The target is the bacterial coenzyme Q-binding protein COQ10 START domain-containing protein.

Target sequence: MPRIEKSVSVNAPAEKLFEVLQQAESFAQFLPHARNVQVLERTENGVLVEWEVIAPGVGMPVRWKSRHTIDAANHRVTMQPEGDSLVKLNGEWRVEPEGAGSKLAAILDYEANVPPMFASLAQNAVNTIIQDWLNGFKQRAEG

Starting minibinder sequence: MTEEELTENLIRQLREIVRQARSFLRELRRILEEAEDEEEREEAREFAAYVLRFEVGRAEEVVREYREALRQ

All structures and binding effects described here are model predictions, not experimental findings.

When F47I+E61D is modeled on the starting design, which serves as the template until a mutant betters it, the complex is destabilized. Binder Phe47 rests against target Val114, Pro115 and Phe118, while binder Glu61 has no steady partner. The mutant cannot be placed reliably. Loss of the aromatic ring is the likelier cause, though neither substitution is tested alone.

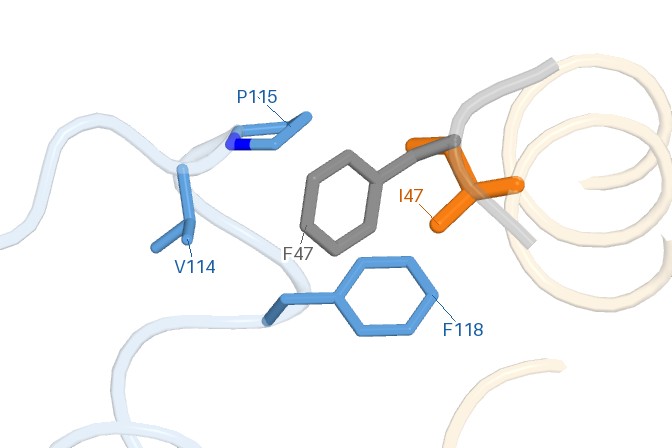
F47I beside target Val114, Pro115 and Phe118, with the old side chain gray, the new one orange and target residues blue. Each close-up shows one of several predicted models, with close polar atoms joined by dashes; a bond that most other predictions lack is treated as absent in the text.

What F47L+F54L does is sharply reduce predicted binding. Both rings lie on the binder's second helix, where Phe54 covers target Met60 and Pro61, and without them no dependable pose emerges. Leucine keeps the hydrophobic character, so size or shape probably matters at one or both sites.

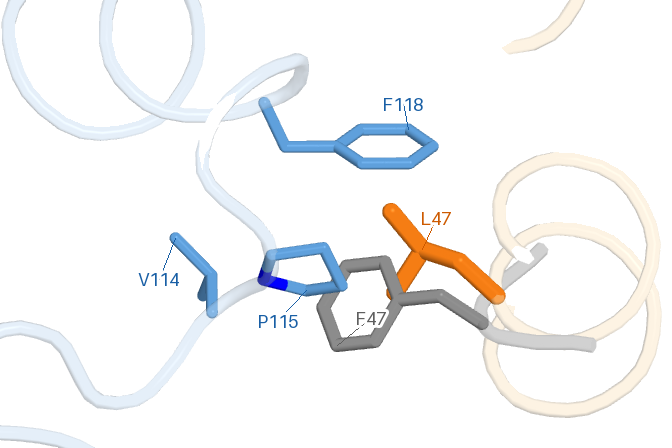
F47L laid onto the template's pose, near target Val114, Pro115 and Phe118.

In the case of E43W, predicted binding suffers badly. Binder Glu43 lies against target Pro115 and Met117. The mutant has no well-defined placement, perhaps because an indole is too bulky for this spot.

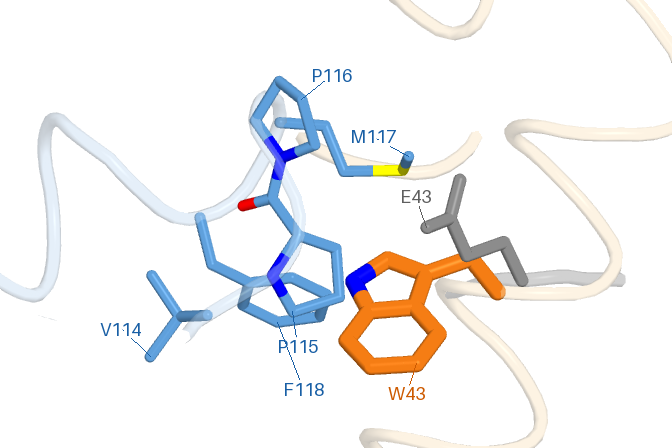
E43W laid onto the template's pose, along target Val114 to Phe118.

When Q20S+E27F is modeled, the complex is destabilized. On the binder's first helix, Gln20 grazes target Gly57 and Val58, and Glu27 leans on target Leu121. A phenylalanine might seem a natural partner for leucine, but the mutant's pose is uncertain and neither substitution can be singled out.

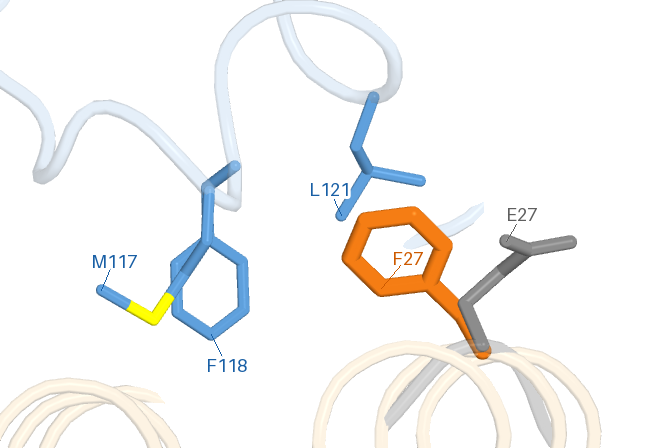
E27F laid onto the template's pose, near target Met117, Phe118 and Leu121.

What V51I does, in essence, is leave predicted binding as it was. Either side chain meets target Val58, and the extra carbon finds no new partner. The template keeps its valine.

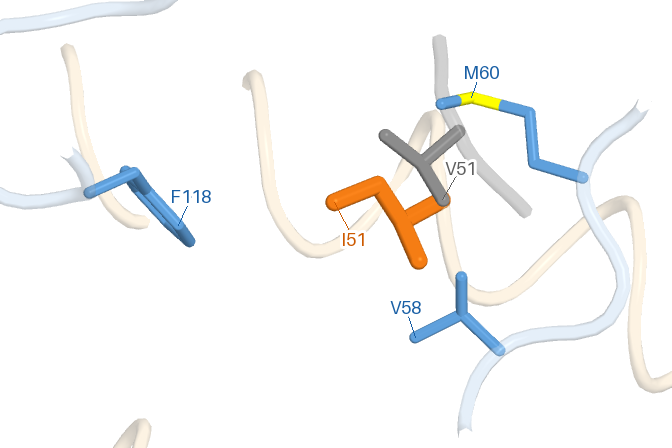
V51I among target Val58, Met60 and Phe118.

As for L28H, predicted binding suffers. Binder Leu28 only brushes target Phe118, yet the mutant has no trustworthy pose. That light contact explains little; a polar imidazole may disturb the nonpolar surroundings or the binder's own helix packing.

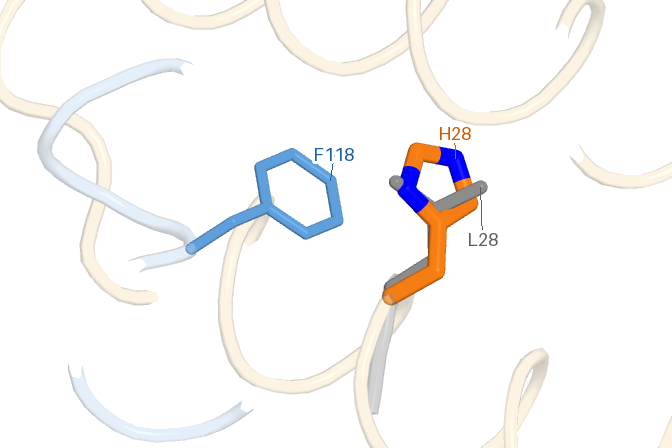
L28H next to target Phe118.

When Q20T+E55V is modeled, the complex is largely unaffected. Binder Thr20 sits more closely against target Gly57 and Val58 than glutamine does, while binder Val55 gives up most of glutamate's contact with that same valine. The effects may cancel, and neither substitution is kept.

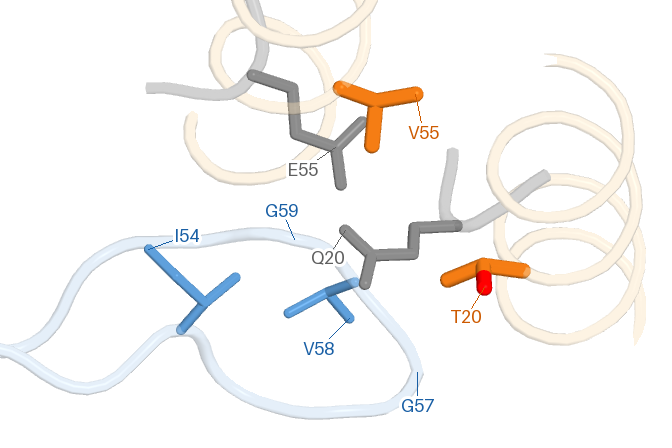
Q20T+E55V around target Ile54, Gly57, Val58 and Gly59.

What Q20Y does is leave computed binding about where it was. The ring reaches target Ile54, Val58 and Gly59, and binder Ser23 gains a hydrogen bond to the backbone of target Gly57. The contacts do not explain why these additions bring no benefit.

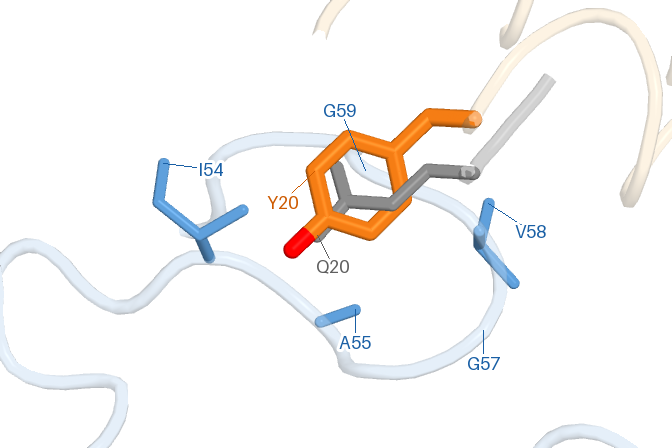
Q20Y beside target Ile54, Gly57, Val58 and Gly59.

In the case of Q20D, predicted binding improves, and the mutant becomes the template. Binder Asp20 hydrogen-bonds to the backbone of target Gly57 and rests on Gly59. Binder Ser23 and Arg58 also gain hydrogen bonds to the backbones of these two glycines, respectively. Glycine leaves the main chain accessible, and a short carboxylate is a good acceptor for backbone amides. Since the Ser23 bond also appears with Q20Y, the gain probably depends on the wider network.

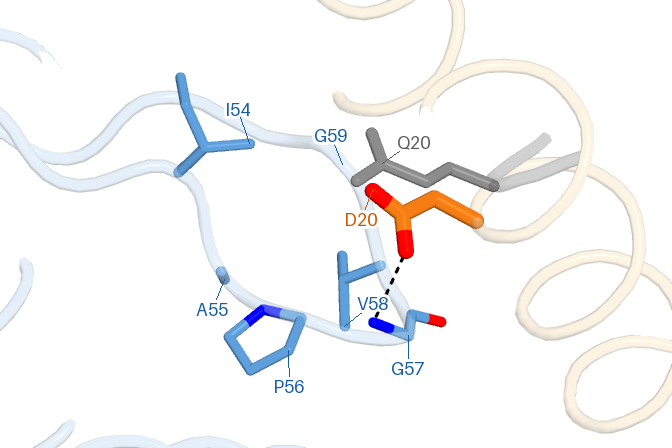
Q20D against the target segment from Ile54 to Gly59.

When E43M is modeled, the complex is destabilized. The methionine keeps contact with target Met117 but loses Pro115. Binder Ala44 also parts from target Met117, and binder Asp20 and Phe24 lose their hydrogen bonds to target Gly57. Such distant losses suggest a shift in how the whole binder sits.

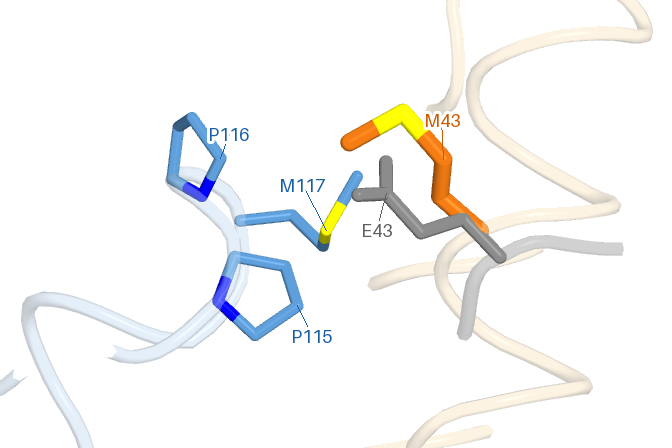
E43M near target Pro115, Pro116 and Met117.

What R58D does is reduce predicted binding. Binder Arg58 lies along target Ile54 and bonds to the backbone of target Gly59. Aspartate trades both contacts for a salt bridge to target Arg35, while binder Glu61 loses its own bridge to that arginine. The ion pair thus seems merely to move, at the cost of packing and a hydrogen bond.

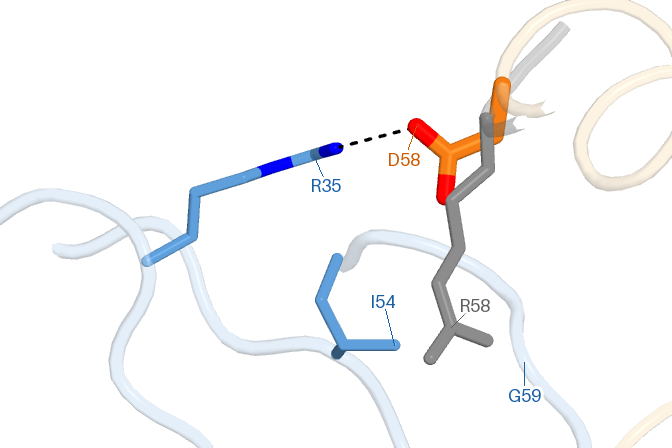
R58D with target Arg35, Ile54 and Gly59.

As for I31V+E55A, predicted binding is essentially unaffected. Binder Val31 still reaches target Met117 and Phe118, whereas Ala55 gives up glutamate's contact with target Gly59. Binder Asp20 gains target Val58, but binder Phe24 loses its backbone hydrogen bond, and binder Glu43 and Ala44 leave target Met117. The interface appears to absorb these changes, and the template stands.

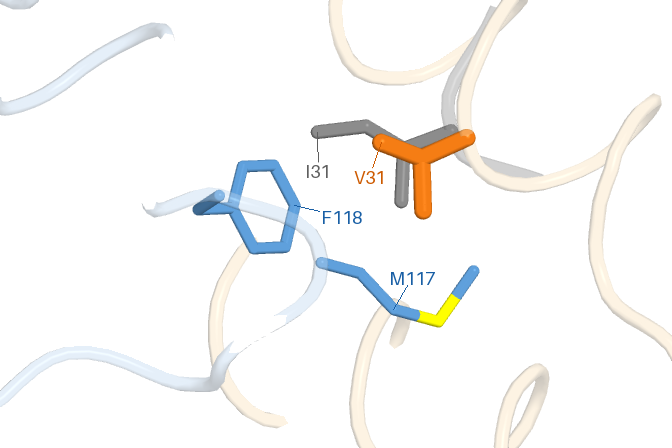
I31V facing target Met117 and Phe118.

When R58Y is modeled, the complex is greatly stabilized, and this mutant becomes the template. Tyrosine forgoes the hydrogen bond to target Gly59 but spreads across target Arg35, Ile54 and Pro61, and binder Glu65 gains a salt bridge to that arginine. A flat ring plausibly suits this surface, and removing a positive charge near target Arg35 may also help. The gain comes even though binder Glu61 now lies near the like charge of target Glu52.

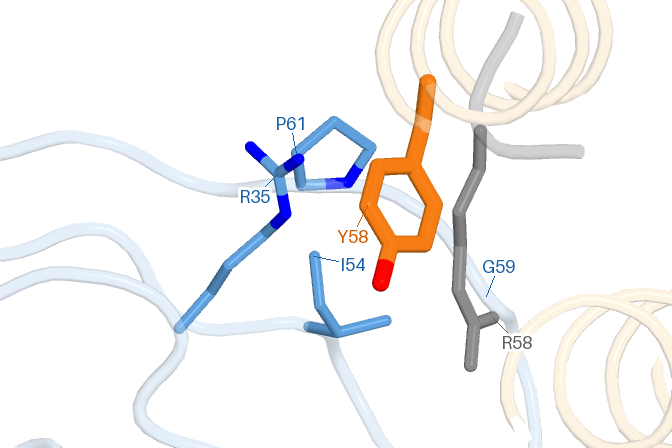
R58Y with target Arg35, Ile54, Gly59 and Pro61.

What Y50L+E55R does is leave predicted binding much as it was. Binder Leu50 loses tyrosine's contact with target Met60, while binder Arg55 stays against target Gly59 and adds a hydrogen bond to the backbone of Val58. Loss and gain may balance, and the pair is not adopted.

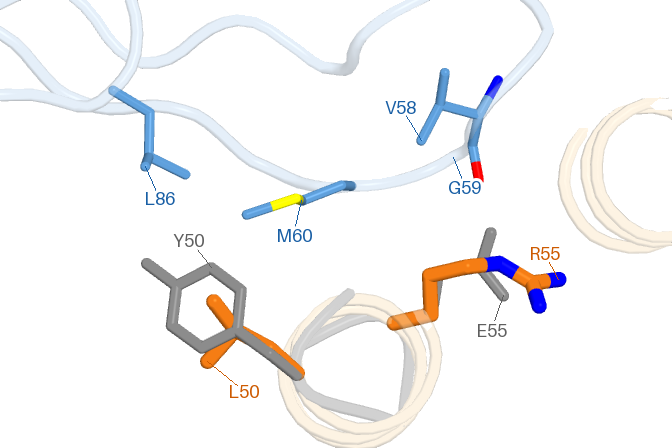
Y50L+E55R near target Val58, Gly59, Met60 and Leu86.

In the case of L28F+E43D, computed binding hardly changes, so the template stays. Binder Phe28 only skims target Phe118, as leucine does. The shorter Asp43 withdraws from target Pro115 and just reaches Met117, while binder Asp20 picks up target Val58. Set beside tryptophan and methionine, this hints that an acidic or polar group matters more than close packing at binder position 43.

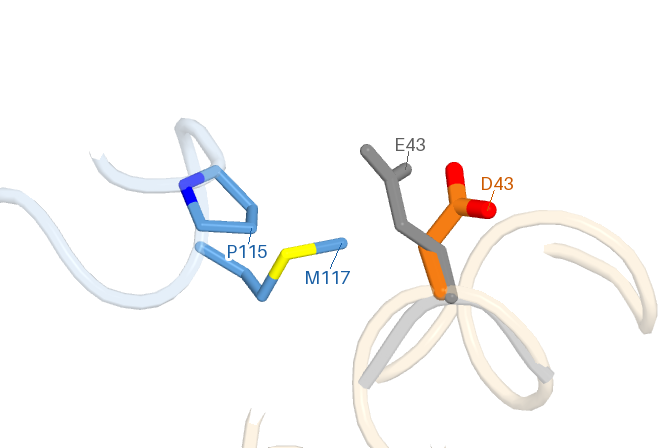
E43D beside target Pro115 and Met117.

When F24W+A48G is modeled, the complex is severely destabilized. Binder Phe24 links two parts of the target, touching Val58 on one side and Phe118 and Leu121 on the other, while its backbone bonds to that of target Gly57. Binder Ala48 lightly meets target Phe118. The mutant has no reliable pose: tryptophan may overfill the site, glycine may loosen the helix, or both.

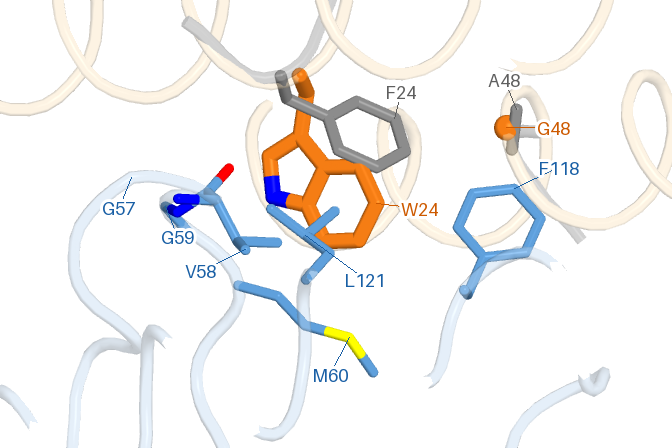
F24W+A48G laid onto the template's pose, among target Gly57, Val58, Phe118 and Leu121.

What V51A+Y58W does is greatly reduce predicted binding. In the template, Val51 contacts target Met60, and Tyr58 covers target Arg35, Ile54 and Pro61. Alanine could leave a gap and the larger indole could fit poorly, but the mutant's placement is uncertain and the two effects cannot be separated.

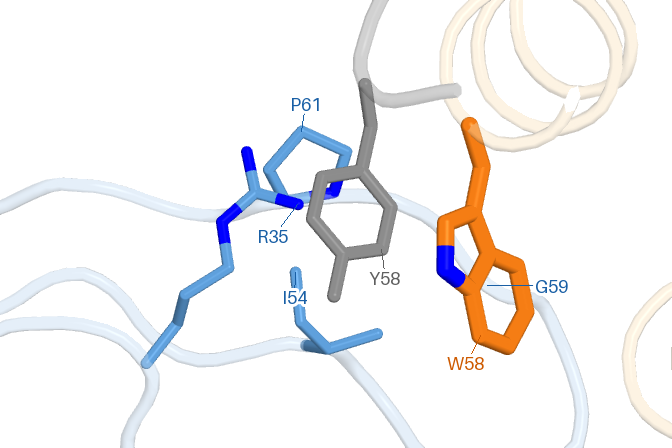
Y58W with target Arg35, Ile54, Gly59 and Pro61.

As for F54G+E55I, predicted binding improves, and both substitutions enter the template. Binder Gly54 retains only a trace of phenylalanine's contact with target Met60, but binder Ile55 now engages that methionine as well as target Gly59. Binder Asp20 and Leu28 also settle against target Val58 and Phe118, respectively. Hydrophobic packing seems to pass to the neighboring position, perhaps allowing a closer fit, though the credit belongs to the pair.

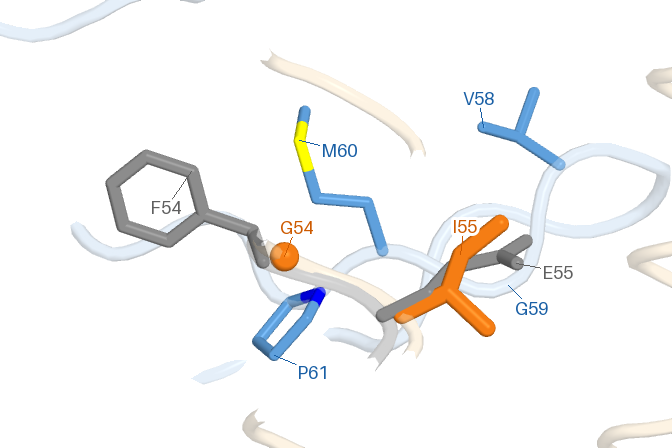
F54G+E55I along target Val58, Gly59, Met60 and Pro61.

When I55Y+E61Q is modeled, the complex is strongly destabilized. Binder Tyr55 keeps isoleucine's partners and adds packing and a backbone hydrogen bond at target Val58. Binder Gln61 escapes the repulsion from target Glu52 but forfeits the salt bridge to target Arg35, and binder Asp20 loses its hold on target Pro56 and Gly57, hydrogen bond included. These losses apparently outweigh the local gains.

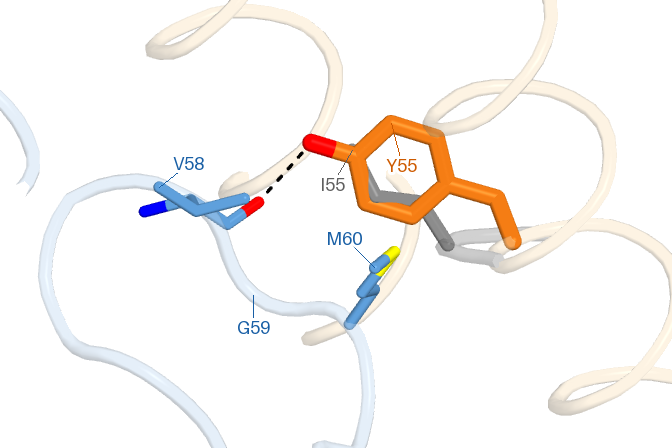
I55Y against target Val58, Gly59 and Met60.

The best design overall carries Q20D+F54G+E55I+R58Y. It has a confidently modeled interface and is predicted to bind far better than the starting design.

Final sequence: MTEEELTENLIRQLREIVRDARSFLRELRRILEEAEDEEEREEAREFAAYVLRGIVGYAEEVVREYREALRQ

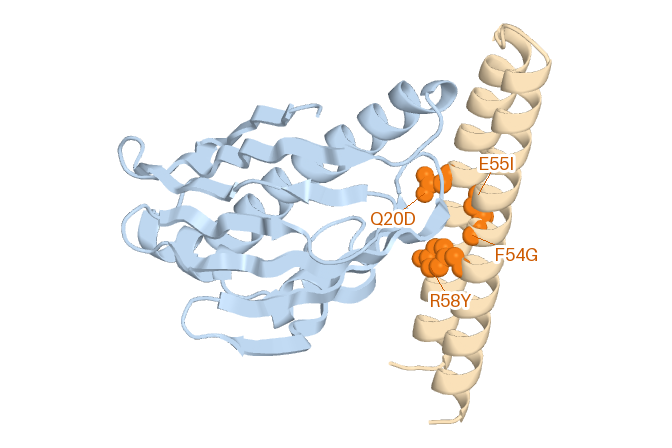
The whole final complex, with the target pale blue, the binder pale orange and side chains that differ from the start as orange spheres.

The predictions favor a binder that covers the target's nonpolar patch of Val114, Pro115, Met117, Phe118 and Leu121 with phenylalanines at binder positions 24 and 47, supported by nonpolar residues at 28 and 31. Along the target stretch from Pro56 to Met60, they favor a short hydrogen-bond acceptor, aspartate, at binder position 20, a branched aliphatic residue at 51, and isoleucine at 55 paired with glycine at 54. The largest single gain comes from tyrosine at binder position 58, lying across target Arg35, Ile54 and Pro61, with binder Glu61 and Glu65 pairing with the arginine.

On the binder, the predictions disfavor histidine at 28, tryptophan or methionine in place of the acid at 43, and aspartate at 58. Paired substitutions also warn, less specifically, against removing the ring at 47, enlarging those at 24 or 58 to tryptophan, and combining tyrosine at 55 with a neutral residue at 61. Added contacts appear to be worth little if they cost the hydrogen bonds to target Gly57 or a salt bridge to target Arg35.